# Side-chain variants of a nanobody against a GIY-YIG domain protein

A methionine in a loop near the target's N terminus stood out at this site, surrounded by side chains from all three complementarity-determining regions (CDRs) of a nanobody. The target was a bacterial GIY-YIG domain-containing protein, possibly represented by a single domain.

Target sequence: MIFLNNMNNFSWYVYIITNHTNSVLYTGITNDLERRIEEHTKGIIKSSFSKKYKLYKLIWMEEFNSPTEAIEVEKKIKGWKREKKISLIKTINPNFNNLFMSS

Starting nanobody: QWQLVESGGGLVQAGGSLRLSCTASGFRVRFHKMGWYRQTAGNEREWVAFITVAGSTKYADSVKGRFTISRDNAKNTVYLQMNSLKPEDTAVYYCAAKRSGTRDLSWGQGTPVTVSS

Predicted complex (target, then binder):
């Protein structure tokens, strides 16, 4: 039978969260996106930066099958100027909706 | 507990259409890769389609152009629209959800589809 495991991979996520005014952006990485965003929303995340600025609103994410690739992408995005991050976000979320709450 | 419940299967004439639904509970489909598989007697499950967290879709070559996967996050439901059905599409169709942090999938009970010539 032809290859049947297109979904039987580890999934790694790079994501961007922001505050209610979209003024502060934070890039993160996780293998459990739903749990991680719940943690940000409830304010129980260990990152002092995201907690200090009340970063919770999920505005961008991308899925990778390789942790190495996800780490490289996370590092790259973290180094971008704000306008480049905004351009990326607009490719899937031009209105900056909270993707966690749009279930 | 994660549950997936498929519905919408049945008997249809070749050339016809069916829409399968998969309603999830215990998790939000929004945050998980979701897909459809199908299985005929004596064979392994065959991947049909998936939709990623970002909303990108992919299809097996045998169904491209005829089947469409979609989701409704508010209803926590994933759909498979099957058009131009052929007898070789006859199978039990299973909804699958990617479990966080593993290679594992969660499965529904399956919904049978029969396409008569």
């Amino acid at each position: 039978m032809i290859f049947l495991n297109n979904m039987n991979n580890f999934s790694w996520y790079v994501y961007i969260i922001t505050n209610h005014t979209n003024s502060v952006l934070y890039t993160g990485i996780t293998n459990d996106l739903e749990r991680r965003i719940e943690e940000h929303t409830k304010g129980i995340i260990k990152s002092s930066f995201s907690k200090k600025y009340k970063l919770y609103k999920l505005i961008w994410m991308e899925e990778f099958n390789s942790p190495t690739e996800a780490i490289e992408v996370e590092k790259k995005i973290k180094g971008w100027k704000r306008e480049k991050k905004i351009s990326l976000i607009k490719t899937i979320n031009p209105n900056f909706n909270n993707l966690f709450m749009s279930s | 507990q994660w549950q997936l419940v498929e519905s919408g299967g049945g008997l249809v004439q070749a050339g016809g259409s069916l829409r399968l639904s998969c309603t999830a509970s215990g998790f939000r489909v929004r945050f998980h890769k979701m897909g459809w598989y199908r299985q005929t007697a004596g064979n392994e499950r065959e991947w049909v389609a998936f939709i990623t967290v970002a909303g990108s879709t992919k299809y097996a070559d045998s169904v491209k152009g005829r089947f469409t996967i979609s989701r409704d996050n508010a209803k926590n439901t994933v759909y498979l629209q099957m058009n131009s059905l052929k007898p070789e599409d006859t199978a039990v169709y299973y909804c699958a959800a990617k479990r966080s942090g593993t290679r594992d999938l969660s499965w529904g009970q399956g919904t049978p589809v029969t396409v008569s010539s």

All structures and outcomes were computed: each verdict came from a predicted complex, with no binding experiment behind it. Numbering is sequential along each chain and follows no antibody scheme.

In the starting model, that methionine, target Met7, lay against binder Lys33, Phe50, Lys98 and Leu105. CDR1 also reached the target's helical residues Leu33, Glu34 and Phe100, CDR2 met its strand residues Tyr13 and Met61, and CDR3 extended to its Asn31 and Asp32. Each variant was made from, and compared with, the best design so far, called the reference.

## S100M

The CDR3 edit S100M gave a poorer predicted binder and was dropped. The serine had rested against target Asp32 and hydrogen-bonded to it. Methionine is longer and lacks the hydroxyl, so it may have fitted badly beside this carboxylate, but the variant could not be placed reliably enough to show its contacts.

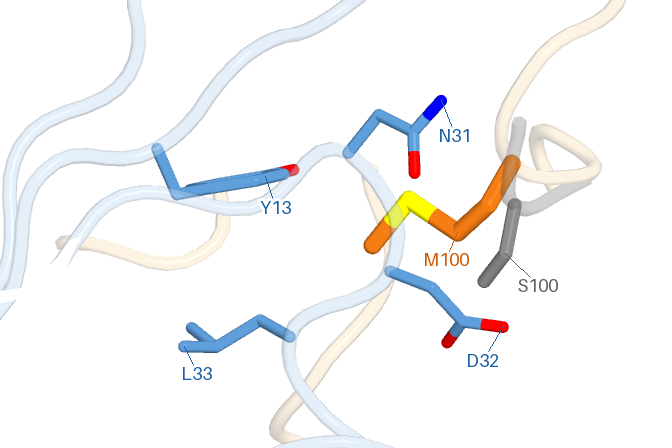
The S100M edit, with the old side chain in gray, the new one in orange, and target Tyr13, Asn31, Asp32 and Leu33 in blue. The close-ups each come from a single predicted structure, whose polar contacts are dashed; some don't hold up in repeat predictions, and the text doesn't count them.

## G101S

At the next CDR3 position, the predicted effect of G101S was neutral. Serine kept the glycine's main-chain hydrogen bond with target Asn31 and added a second bond to that residue. A new polar bond may only repay the cost of displacing water. The starting design remained the reference.

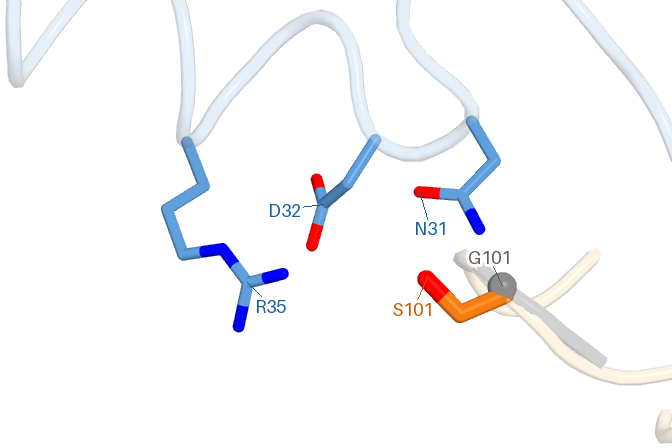
G101S beside target Asn31, Asp32 and Arg35.

## F50W

F50W, in CDR2, had a negative predicted effect and was not kept. Phenylalanine had lain against target Asn6 and Met7, whereas the tryptophan variant yielded no dependable model of the complex. The larger ring may have crowded the target's N-terminal loop.

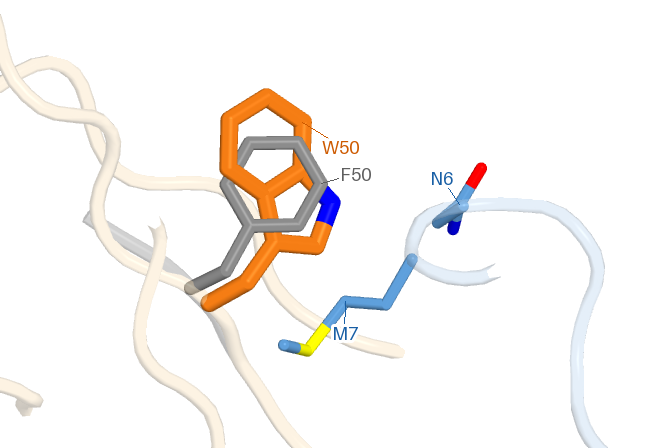
F50W with target Asn6 and Met7.

## R30I + T102S

Combining R30I in CDR1 with T102S in CDR3 left predicted binding about the same. The arginine's hydrogen bond to the backbone of target Leu99 gave way to nonpolar contact with that residue, and binder Arg28 lost its hold on target Phe100. Serine, like threonine, only grazed target Asn9 and Phe10. Gains and losses may have balanced, and neither edit was kept.

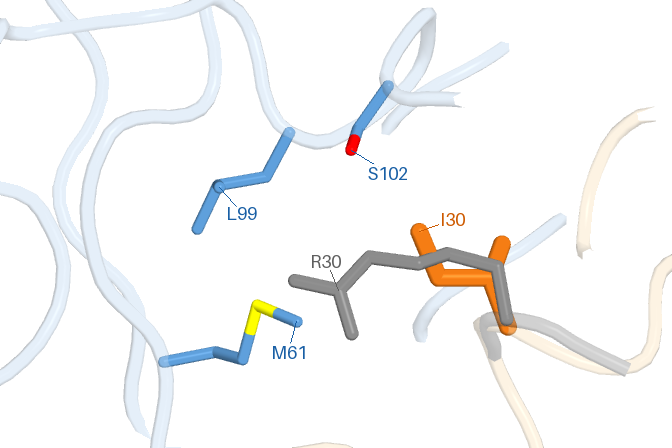
R30I near target Met61, Leu99 and Ser102.

## R30G

The R30G variant was a better predicted binder and became the reference. Glycine gave up the hydrogen bond to target Leu99 and made no lasting contact of its own, so the contacts did not explain the gain. Its greater backbone freedom may have let CDR1 settle more comfortably, an option that isoleucine would not have offered.

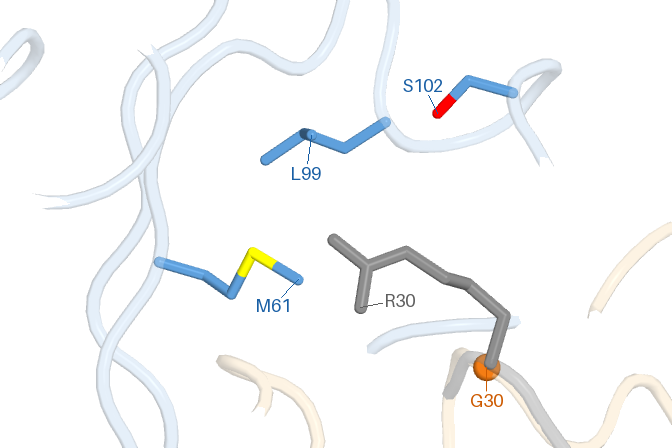
R30G near target Met61, Leu99 and Ser102.

## A54N

In CDR2, A54N had a positive predicted effect and was carried forward. Alanine had scarcely reached target Met61 and Glu62, while asparagine hydrogen-bonded to Glu62. Binder Lys33 also gained packing against target Glu63 relative to the reference. A short amide donor appeared to suit this acidic stretch of strand.

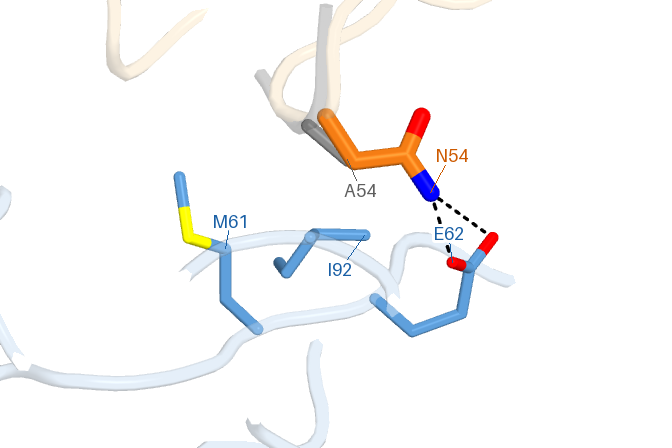
A54N with target Met61, Glu62 and Ile92.

## G35V

Predicted binding was poorer with G35V, at the end of CDR1, so glycine stayed. Valine pressed against target Met7, which glycine had hardly touched. However, binder Tyr37 and Leu105 lost their packing with Met7, and binder Trp47 lost its packing with target Asn6. The added bulk probably took up room that the target loop needed.

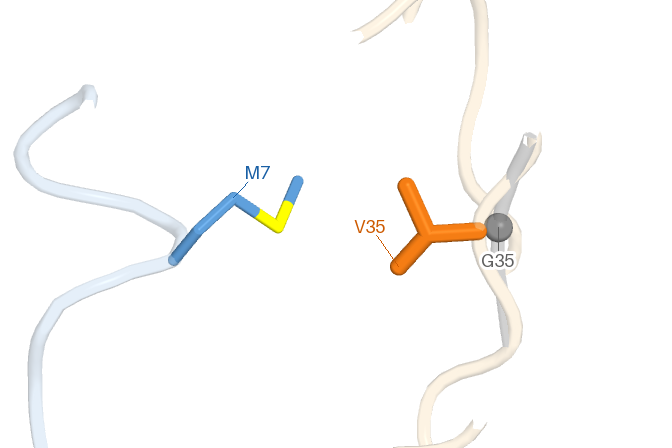
G35V next to target Met7.

## A96S

A96S, at the base of CDR3, made no appreciable difference to predicted binding and was set aside. Both side chains only brushed target Met7, and the hydroxyl gained no partner on the target. Binder Tyr37 lost its packing with Met7, apparently at little cost.

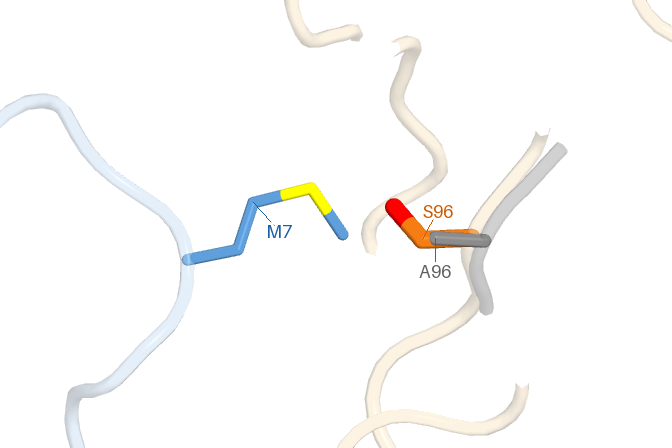
A96S next to target Met7.

## K33W

The CDR1 edit K33W produced a far poorer predicted binder and was rejected. Lysine had lain against target Met7 and Glu63 and formed a salt bridge with the latter. Tryptophan still touched Met7 and hydrogen-bonded to Glu63, but carried no charge. Binder Trp47 and Arg103 lost packing with the target's N-terminal loop, and binder Lys98 traded its bond to the Met7 backbone for packing. Both the missing salt bridge and the disturbed loop probably contributed.

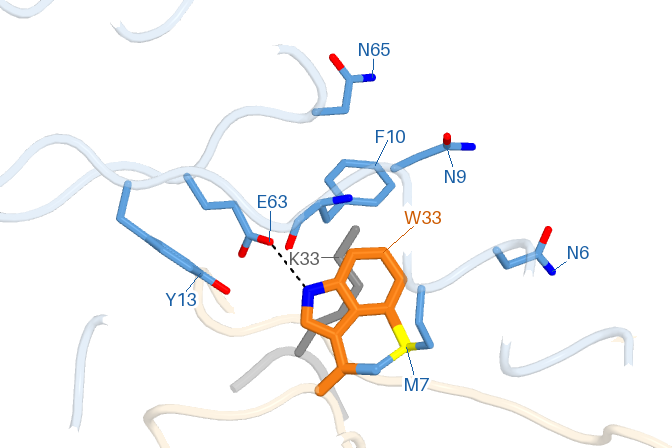
K33W among target Met7, Tyr13, Glu63, Asn65 and their neighbors.

## R28N + M34V

Together, the CDR1 edits R28N + M34V had a negative predicted effect, and neither was retained. Arginine had spanned target Glu34 and Phe100, touching and hydrogen-bonding to both. The shorter asparagine added a bond to Glu34 but no longer reached Phe100. At binder position 34, either residue had only marginal contact with target Met7. The lost reach was a plausible cause, although valine could also have altered the nanobody's internal packing.

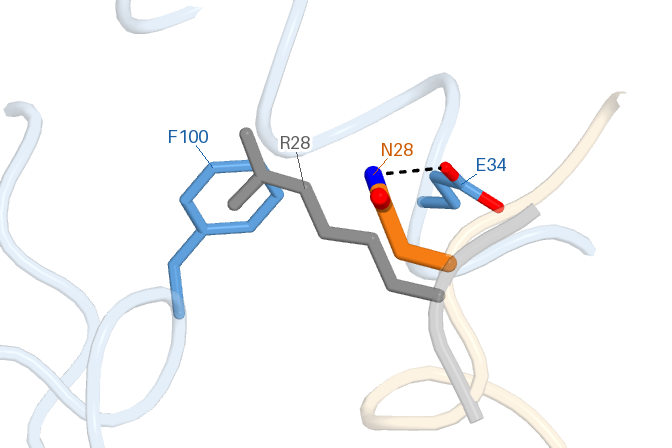
R28N with target Glu34 and Phe100.

## F31W

With F31W in CDR1, the nanobody was a poorer predicted binder, and the reference stood. Phenylalanine had occupied a largely nonpolar patch formed by target Leu33, Glu34, Leu58 and Phe100. Tryptophan kept these contacts and added target Ile37. Meanwhile, binder Arg28 exchanged its main-chain bond and packing with Glu34 for a salt bridge, and binder Lys33 lost packing with target Glu63. The bigger ring seemed to fit at its neighbors' expense.

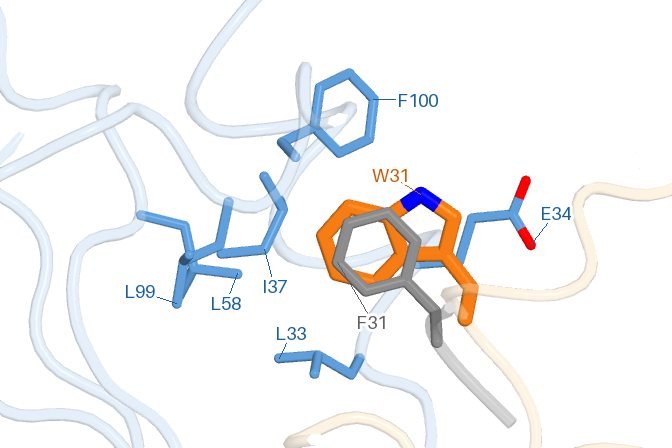
F31W against target Leu33, Glu34, Ile37, Leu58 and Phe100.

## K58N

The predicted effect of K58N in CDR2 was negligible, and lysine was retained. It had only skimmed target Asn6, and asparagine made no persistent contact, as would be expected of a peripheral position.

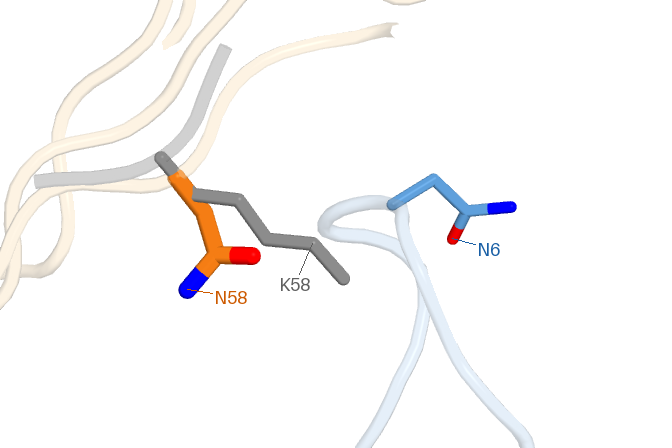
K58N near target Asn6.

## S56R + S100P

S56R in CDR2 and S100P in CDR3 jointly gave a better predicted binder, and both entered the reference. Arginine formed a salt bridge with target Glu62, where serine had made no stable contact. Proline stayed against target Asp32 without the former hydrogen bond. Charge pairing or a stiffer CDR3 could have helped, but the comparison did not separate the two edits.

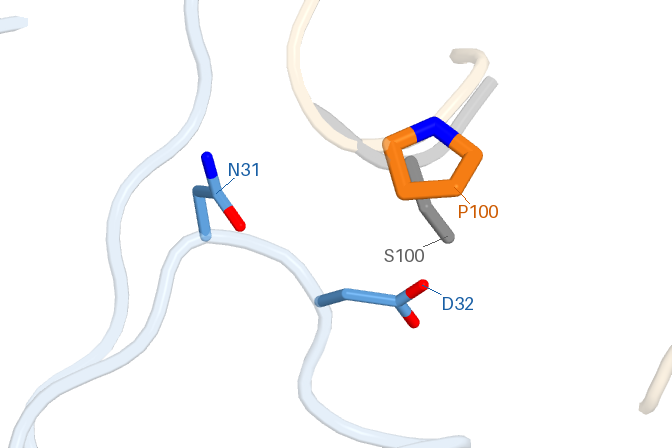
S100P beside target Asn31 and Asp32.

## R56E

Reversing the charge with R56E left predicted binding essentially unchanged, and arginine stayed. The salt bridge to target Glu62 disappeared, and glutamate found no regular partner. That bridge therefore seemed dispensable in this background, perhaps because water competed well for both charges.

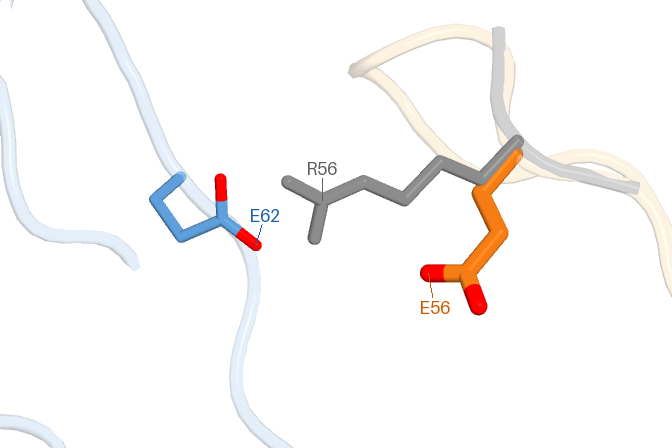
R56E with target Glu62.

## P100G

P100G was neutral in its predicted effect, so the reference kept proline. Glycine made only glancing contact with target Asn31 and Asp32 in place of proline's packing against Asp32, and binder Lys98 lost contact with target Phe10. Proline's rigidity thus appeared unnecessary, which left the source of the gain from S56R + S100P unresolved.

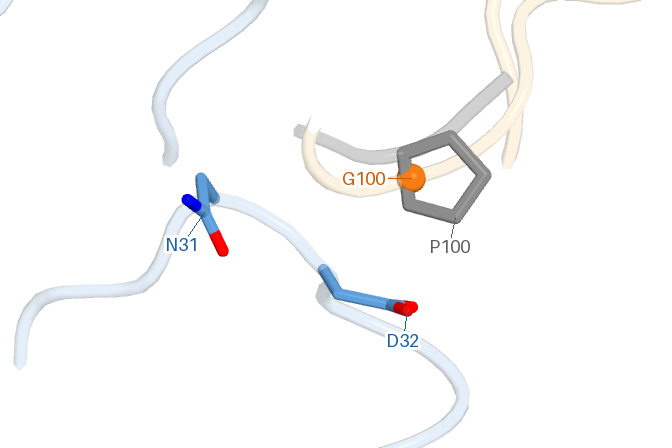
P100G beside target Asn31 and Asp32.

## K98R

The CDR3 variant K98R was a comparable predicted binder and was not adopted. Arginine preserved lysine's hydrogen bonds to the backbone of target Met7 and Asn9, as well as its contact with target Phe10. It added packing with target Met7 and Ser11 and a bond to Ser11. Either long, positive donor apparently served this loop equally well.

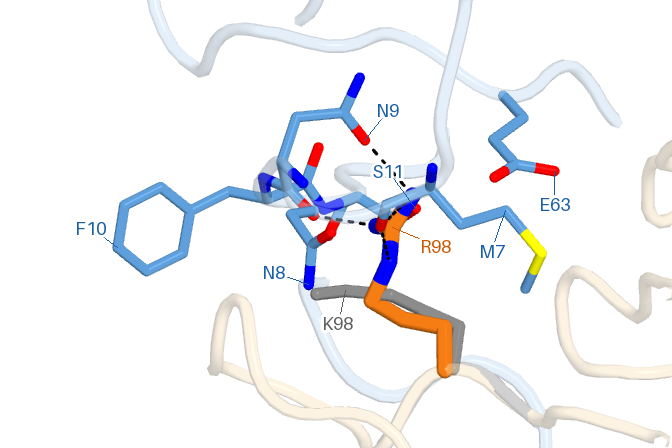
K98R along target Met7, Asn8, Asn9, Phe10 and Ser11.

## N54Q + L105Y

The predicted effect was negative when N54Q in CDR2 was paired with L105Y in CDR3, and both were discarded. Glutamine kept the bond to target Glu62, bonded to the backbone of target Met61 and lay against both. Tyrosine kept leucine's contact with target Met7 and bonded to its backbone, but lost target Asn8, while binder Lys98 lost target Phe10. Either larger side chain may have strained the fit, and neither could be singled out.

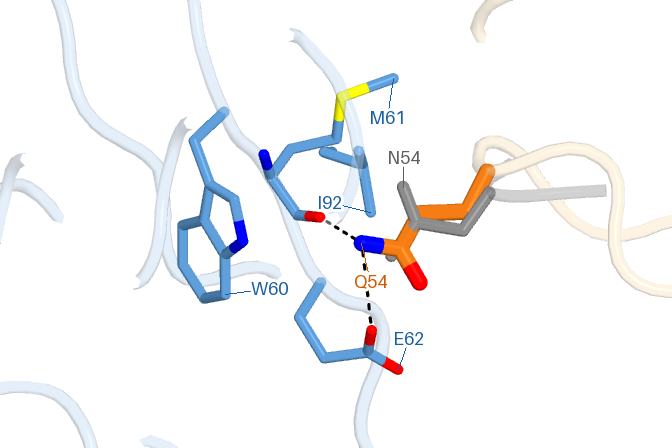
N54Q with target Trp60, Met61, Glu62 and Ile92.

## G101Q

G101Q made the nanobody a better predicted binder and was taken into the reference. In place of glycine's main-chain bond with target Asn31, glutamine hydrogen-bonded through its side chain and lay against target Asn31 and Asp32. Binder Lys98 gained packing with target Met7 and Asn9 while losing its bond to the Met7 backbone. Since serine had added a bond here without benefit, glutamine's broader contact may have mattered, although the backgrounds differed.

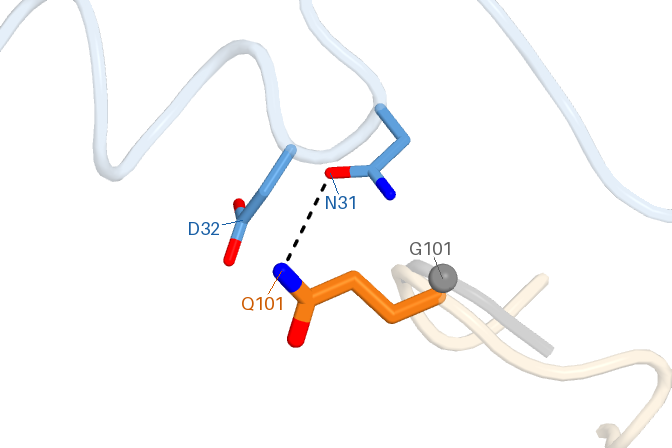
G101Q beside target Asn31 and Asp32.

## L105I

Predicted binding was much the same with L105I, and leucine was kept. Both isomers sat against target Met7 and Asn8, suggesting tolerance of either branching pattern. Elsewhere, binder Gln101 gained a main-chain bond with target Asn31, and binder Asn54 lost its bond to the backbone of target Met61.

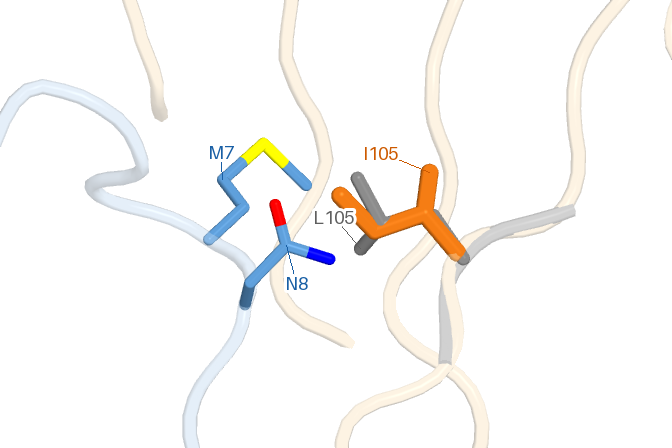
L105I with target Met7 and Asn8.

## R30G + A54N + S56R + S100P + G101Q

The best design overall carried these five edits. It was a far better predicted binder than the starting nanobody, and its interface was modelled with confidence.

Final nanobody: QWQLVESGGGLVQAGGSLRLSCTASGFRVGFHKMGWYRQTAGNEREWVAFITVNGRTKYADSVKGRFTISRDNAKNTVYLQMNSLKPEDTAVYYCAAKRPQTRDLSWGQGTPVTVSS

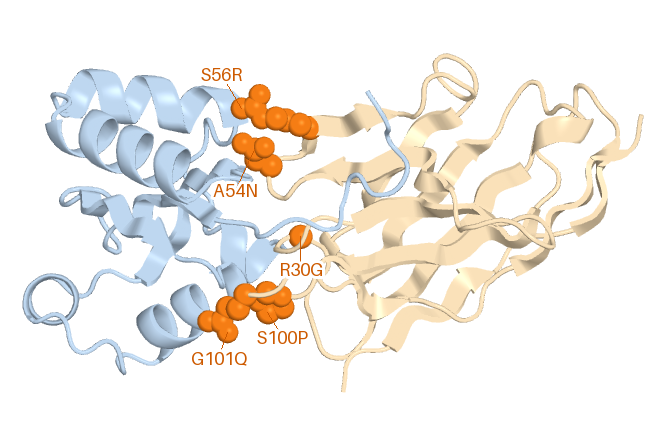
The final complex, with the target in pale blue, the binder in pale orange, and side chains that differ from the start as orange spheres.

## What the predictions favored

Around target Met7, the predictions favored a close but uncrowded enclosure, formed by binder Lys33, Tyr37, Phe50, Ala96, Lys98 and Leu105, with Gly35 leaving room. Binder Trp47 and Arg103 held the adjoining loop. Binder position 33 favored lysine, which offered both an aliphatic stem and a charge for target Glu63. Position 98 accepted lysine or arginine, and position 105 leucine or isoleucine.

Against the target's helices, the preferred binder had phenylalanine at 31, glycine at 30 and probably a long arginine at 28, with His32 bonding to target Glu34. Amides suited the polar patches: binder Asn54 beside target Glu62, and binder Gln101 against target Asn31 and Asp32. Binder position 100 accommodated compact residues, while position 56 tolerated either charge.

The main thing to avoid was extra bulk where the fit was already close, namely tryptophan at binder positions 31, 50 and especially 33, valine at 35, and methionine at 100. Added contacts alone did not ensure better predicted binding, particularly when neighboring residues lost theirs.